The target is a DNA-binding MarR family transcriptional regulator from Desulfovibrionaceae: MPAQYQIDRFRHFNRFYTNYLGLLGNSLYGSEVNLSEARVLFELDGRPGSPARDLAARLGLDKGYLSRMLKRFARHGWLEETPSPDDARVKELRLSHAGTLFMAGLHRAAAGQAEEALAHLAPRDRTRLLDAMATIESVLAR

The starting design is a 63-residue minibinder: MSAEEVLELFIKALKAFSGTLNFWAKVGLLSPEEHERGQKINNRHIKKIEELLEKAKKKRRRQ

Modelled complex:
């Protein structure tokens, strides 16, 4: 059985390499969210309180596109905004309870995919694959 | 670790990523067009690394 940290490393590589290949699109297909929207929700879940400009910068997303995406999340009831203590014009973003529940489903699905992919490998091969993924990240990162 | 071993592991990592693209398409996070584009780009990278690996193997055999 793959350990949780191995699942997390696999998923970390997937996020890194998706960004490197420029695969974050803006079309909606077959799900309530597309891959870019799923990634934004993931970032909000992991870093609550981020302003929109920090989120756009971290993900390399167009600010107008992110703005439309955040309006969709708000209409779904997934988003909470609070004024920043430092500047009331800046809104700090976090997932609502409903947004957190939606993300728990996506987390389970993605973790299951990673676990399934790793479980087919002997423990030594899991380690070798994950080390290769980390090496790729190191070489390609700026 | 040898250059050939590093290249072989690189190929394995990118083939695993192909499976991730399939998963995202299966659960509706990628459109068919996005899925095809992603697989095409990833396969191009795999082929490039496979060519480097073959060149490295040929060079070693001639020594």
């Amino acid at each position: 059985m793959p350990a949780q940290y191995q699942i997390d490393r696999f998923r970390h590589f997937n996020r890194f390499y998706t960004n490197y290949l420029g695969l974050l699109g803006n079309s909606l297909y077959g799900s309530e969210v597309n891959l870019s929207e799923a990634r934004v929700l993931f970032e909000l879940d992991g870093r609550p309180g981020s302003p929109a400009r920090d989120l756009a910068a971290r993900l390399g997303l167009d600010k107008g596109y992110l703005s439309r995406m955040l309006k969709r999340f708000a209409r779904h009831g997934w988003l909470e905004e609070t004024p920043s203590p430092d500047d009331a014009r800046v809104k700090e973003l976090r997932l609502s309870h409903a947004g957190t529940l939606f993300m728990a489903g996506l987390h389970r699905a993605a973790a299951g995919q990673a676990e399934e992919a790793l479980a087919h490998l002997a423990p030594r091969d899991r380690t070798r694959l994950l080390d290769a993924m980390a090496t790729i990240e190191s070489v390609l990162a700026r | 670790m040898s250059a050939e071993e590093v290249l072989e592991l690189f190929i394995k990592a990118l083939k695993a990523f192909s499976g991730t693209l399939n998963f995202w398409a299966k659960v509706g996070l990628l459109s068919p067009e996005e899925h095809e584009r992603g697989q095409k780009i990833n396969n191009r990278h795999i082929k490039k690394i496979e060519e480097l690996l073959e060149k490295a193997k040929k060079k070693r055999r001639r020594q």

The binder's first helix lies against target helices bearing Phe13, Asn14, Tyr17, Gln113 and Ile136. A binder loop runs along target Val33 to Leu35, and the second helix passes target Tyr17, Leu21 and the loop that follows them. All structures and binding verdicts here are computed, with no experiment behind them.

## Trial 1: positions 9 and 24

Quick pass on isoleucine in place of Leu9 and serine in place of Trp24: predicted to hurt binding. In the starting design, Leu9 rests against target Arg128, and Trp24 against target Asn14, Thr18 and Leu35. The variant has no reliable placement. Losing the large ring may matter, but the swaps are not separated.

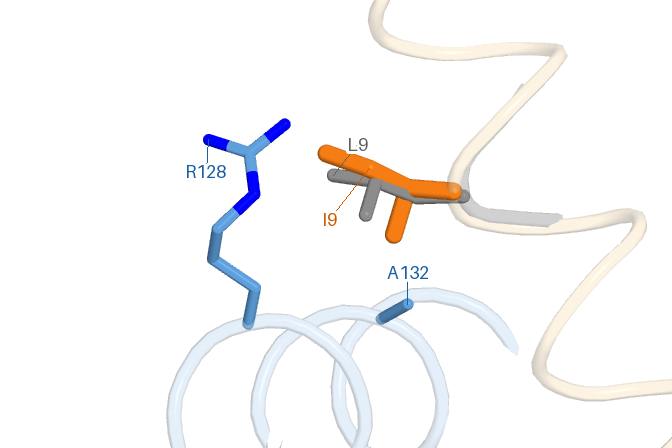
Isoleucine (orange) in place of Leu9 (gray), overlaid on the starting pose, with target Arg128 and Ala132 (blue). Throughout, dashed lines are the polar contacts of just the one model drawn; only those that persist from model to model count as bonds in the text.

## Trial 2: positions 32 and 45

What tyrosine in place of Pro32 and methionine in place of His45 produce is weaker predicted binding. In the current lead, still the starting design, Pro32 touches target Tyr29 and His45 hydrogen-bonds to target Tyr17. The new contacts are uncertain. Methionine is poorly suited to that bond, though either swap could be responsible.

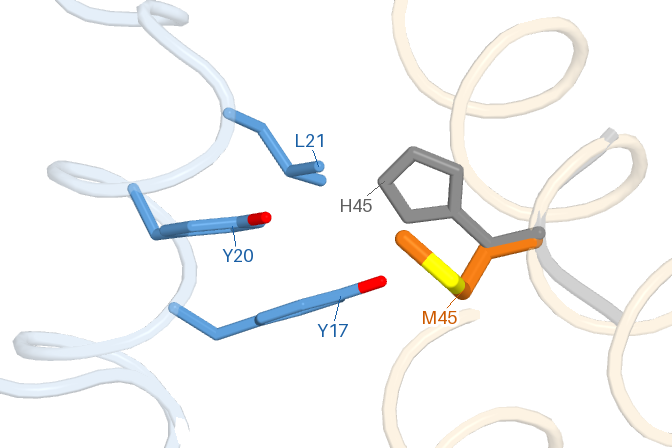
Methionine in place of His45, with target Tyr17, Tyr20 and Leu21.

## Trial 3: positions 20 and 34

If glutamine goes in place of both Thr20 and Glu34, the current lead is expected to remain the better binder. Thr20 hydrogen-bonds to target Asn14 and Gln113, and Glu34 to target Ser27. The variant's position is unresolved. Glutamine can also form hydrogen bonds, so altered reach or charge may be the problem.

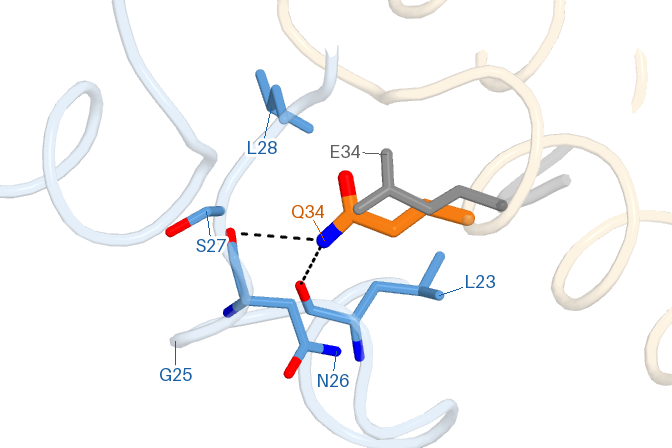
Glutamine in place of Glu34, with target Asn26, Ser27 and their neighbours.

## Trial 4: position 17

The computed binding call for tryptophan in place of Phe17 is a loss. Phe17 nestles among target Phe13, Asn14, Tyr17, Leu21 and Leu23. No dependable arrangement emerges for tryptophan, whose double ring may be too bulky for this largely hydrophobic pocket.

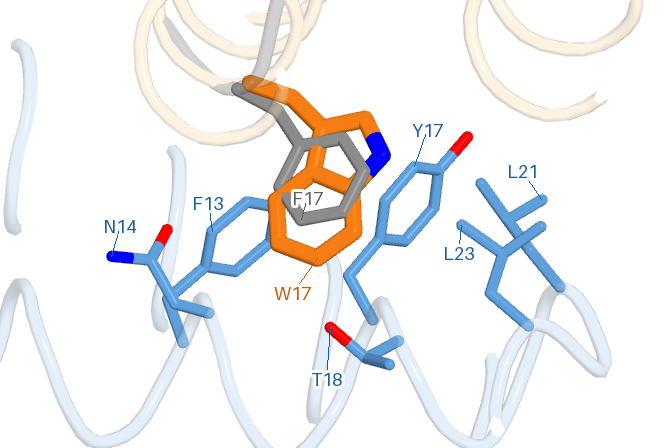
Tryptophan in place of Phe17, overlaid on the lead's pose among target Phe13, Tyr17 and Leu21.

## Trial 5: positions 13 and 45

Think of lysine in place of Ala13, with tyrosine in place of His45, as a predicted downgrade to binding. Ala13 grazes target Phe13, Leu129, Met133 and Ile136, while His45 bonds to target Tyr17. The variant cannot be placed with confidence. A charge in hydrophobic surroundings or a larger ring at position 45 could each be costly.

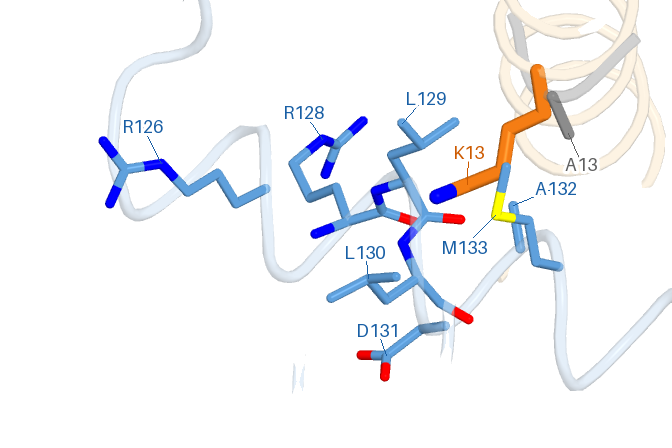
Lysine in place of Ala13, overlaid on the lead's pose near target Leu129 and Met133.

## Trial 6: position 42

Carrying phenylalanine in place of Asn42, the modelled complex appears less stable than with the current lead. Asn42 only brushes target Tyr17, and the replacement's contacts are unknown. So light a contact explains little, though there may be no room for a ring.

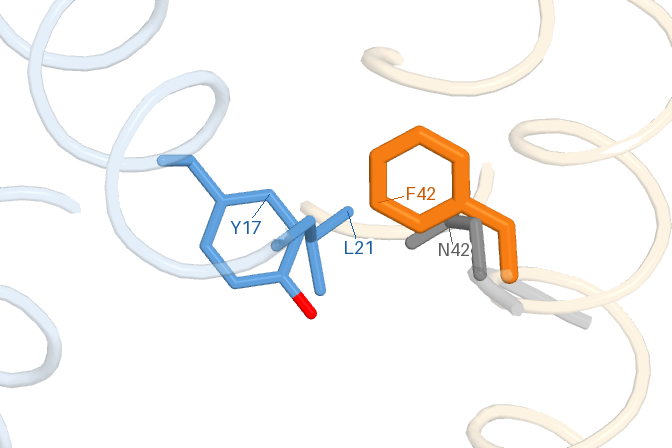
Phenylalanine in place of Asn42, overlaid on the lead's pose beside target Tyr17 and Leu21.

## Trial 7: position 14

Quick pass on valine in place of Leu14: seems to hurt predicted binding. Leu14 lies against target Tyr17, and the variant yields no trustworthy geometry. Valine is shorter and less favorable in a helix, so it may miss the ring or unsettle the first helix.

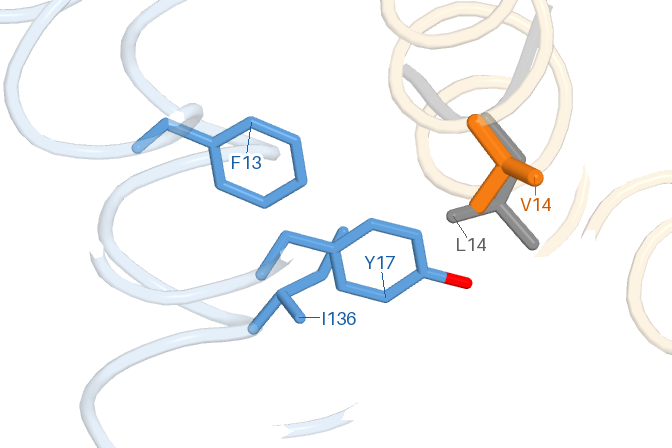
Valine in place of Leu14, with target Phe13, Tyr17 and Ile136.

## Trial 8: position 41

What lysine in place of Ile41 produces is tighter predicted binding. Isoleucine leans on target Leu21, whereas lysine hydrogen-bonds to that residue's backbone. Its long, amine-tipped chain plausibly suits an available carbonyl at the end of the target helix. The backbone of binder Gly28 also gains a hydrogen bond to target Ser31. This variant becomes the current lead.

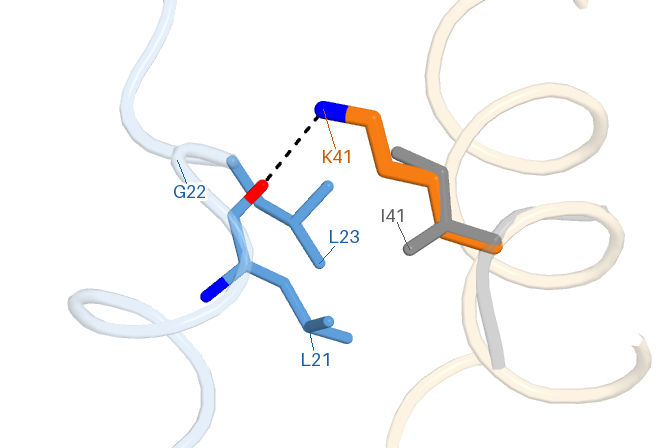
Lysine in place of Ile41, with target Leu21, Gly22 and Leu23.

## Trial 9: positions 17 and 29

If tryptophan in place of Phe17 and proline in place of Leu29 go ahead, the current lead is predicted to be the far better binder. Phe17 fills its pocket, while Leu29 lines target Val33 to Leu35 and shares a backbone hydrogen bond with Leu35. The variant finds no convincing fit. Tryptophan is already unfavorable alone, and proline, rigid and lacking an amide hydrogen, may also disrupt the loop.

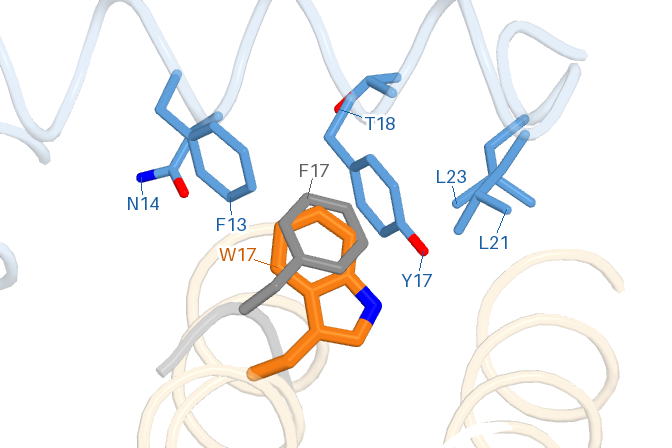
Tryptophan in place of Phe17, overlaid on the lead's pose with target Phe13, Asn14 and Tyr17.

## Trial 10: position 45

The computed binding call for asparagine in place of His45 is a gain. In the current lead, histidine bonds to target Tyr17 and touches target Tyr20. Asparagine keeps the bond and drops the Tyr20 contact, while binder Lys41 gains packing against target Leu21. A smaller polar group may let the helix settle better. The swap is carried forward with Lys41.

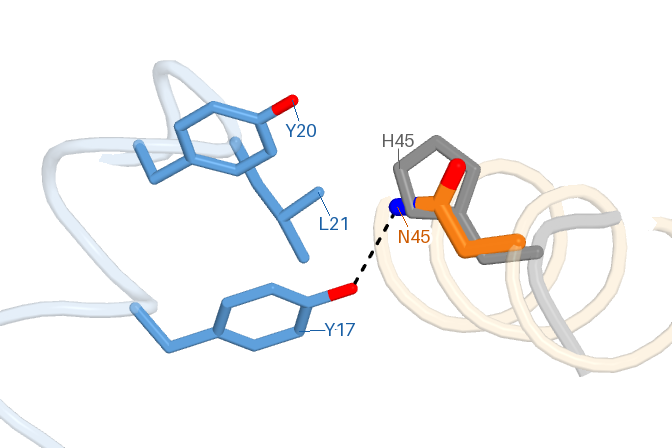
Asparagine in place of His45, with target Tyr17, Tyr20 and Leu21.

## Trial 11: positions 42 and 45

Think of arginine in place of Asn42, with histidine in place of Asn45, as a large downgrade to predicted binding. Both asparagines hydrogen-bond to target Tyr17 in the current lead, and their replacements cannot be reliably located. Histidine reverses the previous gain, and arginine may be too long to keep the other bond.

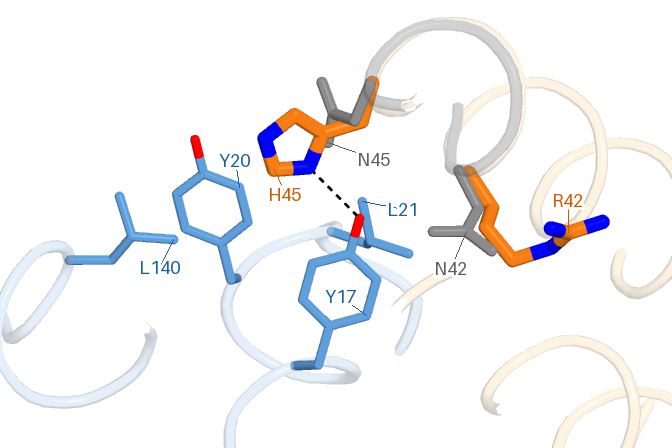
Arginine in place of Asn42 and histidine in place of Asn45, with target Tyr17, Tyr20 and Leu21.

## Trial 12: positions 17 and 38

Carrying tyrosine in place of both Phe17 and Gly38, the modelled complex appears far less stable than with the current lead. Phe17 sits in its pocket, and Gly38 skims target Leu21 and Leu23. The new arrangement is uncertain. A buried hydroxyl at position 17, crowding at 38, or both could explain the loss.

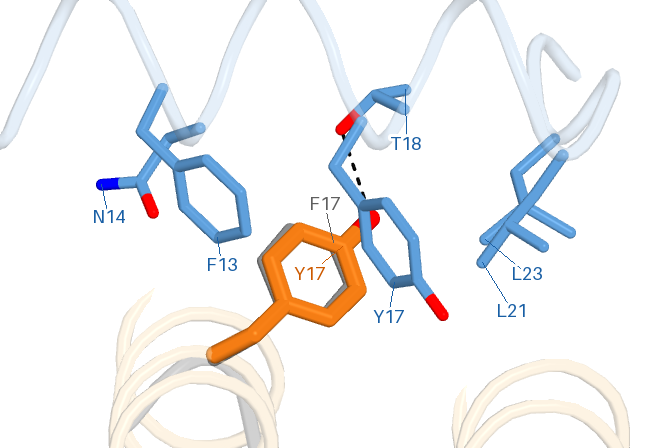
Tyrosine in place of binder Phe17, with target Phe13, Tyr17 and Leu21.

## Trial 13: position 42

Quick pass on arginine in place of Asn42 alone: predicted to hurt binding badly. The swap removes a hydrogen-bond partner of target Tyr17 and leaves no dependable bound model. Arginine thus suffices for a large loss without the histidine of trial 11. Together with the phenylalanine result, this suggests position 42 needs a compact side chain.

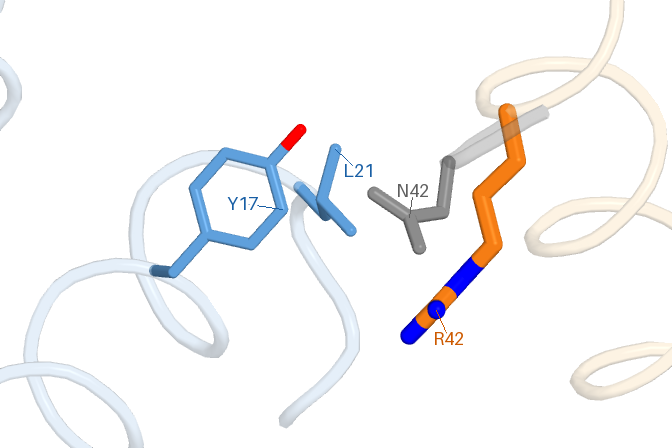
Arginine in place of Asn42, overlaid on the lead's pose beside target Tyr17 and Leu21.

## Trial 14: positions 9 and 24

What alanine in place of Leu9 and tyrosine in place of Trp24 produce is tighter predicted binding. Position 9 goes from packing against target Arg128 to just grazing it and Ala132. Position 24 keeps target Leu35 but gives up Asn14 and Thr18, and binder Phe17 picks up Thr18. Smaller side chains may let the helix seat better, with tyrosine retaining a ring that serine lacks. Neither swap can be credited alone, and both join the current lead.

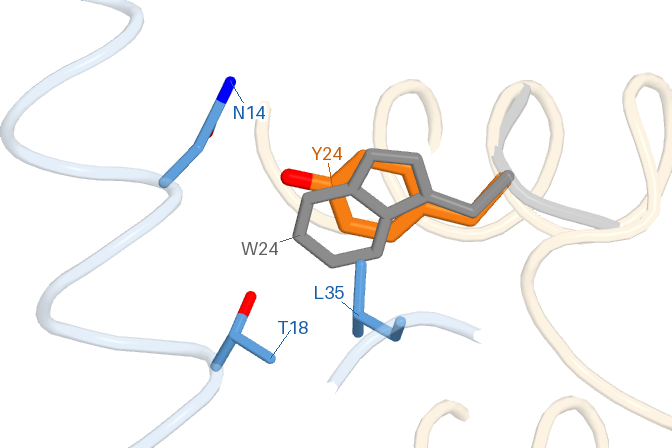
Tyrosine in place of Trp24, with target Asn14, Thr18 and Leu35.

## Trial 15: positions 10 and 42

If glutamine in place of binder Phe10 and arginine in place of Asn42 go ahead, the current lead is expected to bind far better than the variant. Phe10 covers target Ala132, Thr135 and Ile136, and Asn42 bonds to target Tyr17. The new contacts are unresolved. Arginine alone is already very costly, so glutamine's effect cannot be read.

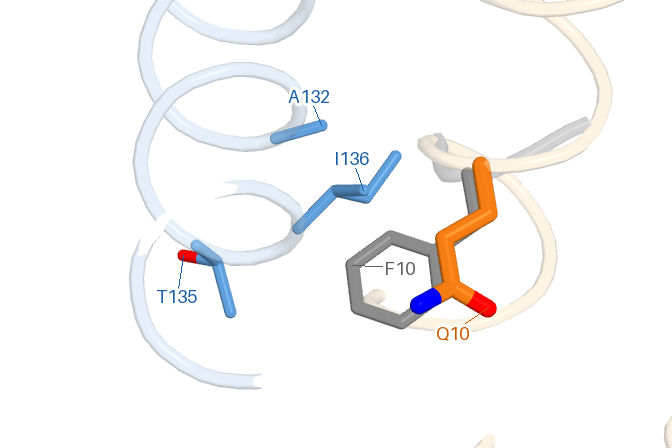
Glutamine in place of binder Phe10, overlaid on the lead's pose with target Ala132, Thr135 and Ile136.

## Trial 16: position 44

The computed binding call for lysine in place of Arg44 is essentially no change. Neither side chain keeps a consistent contact with the target, and both are positively charged, which probably explains the tie. The current lead retains arginine.

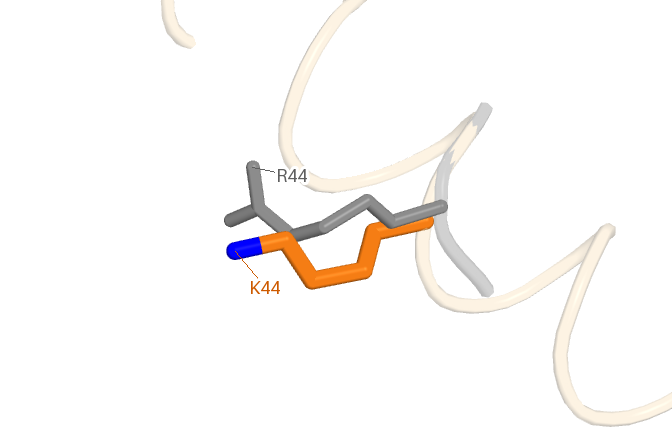
Lysine in place of Arg44, with no target residue near enough to draw.

## The resulting design

The best design comes from trial 14: MSAEEVLEAFIKALKAFSGTLNFYAKVGLLSPEEHERGQKKNNRNIKKIEELLEKAKKKRRRQ

It carries Ala9, Tyr24, Lys41 and Asn45. Its interface is confidently modelled, and its predicted binding is far better than the starting design's.

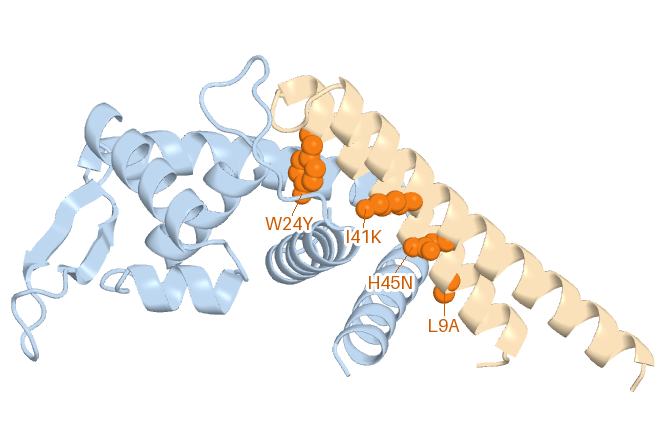
The final complex, with the target pale blue, the binder pale orange and the changed side chains as orange spheres.

## What this target wants

The predictions favor a hydrophobic face on the binder's first helix, centred on Phe17 in the pocket around target Phe13, Tyr17 and Leu21. Binder Leu14 supports it against target Tyr17, while binder Phe10, Ala13, Ala16 and Phe23 extend the packing. A ring at binder position 24 and the loop's Leu29 and Leu30 meet target Leu35. Several of these roles rest on modelled contacts, without an isolating swap.

Around that core, the predictions favor polar groups of suitable length: compact asparagines at binder positions 42 and 45 for target Tyr17, and a long lysine at 41 for the backbone of target Leu21. Binder Thr20 keeps its bonds to target Asn14 and Gln113, as does binder Glu34 to target Ser27.

Single swaps in the binder argue against tryptophan at 17, valine at 14, and phenylalanine or arginine at 42. Lysine at 13, serine at 24, proline at 29 and tyrosine at 38 are suspect, though only from paired swaps. Overall, the predictions favor close fit and well-placed hydrogen bonds over added bulk.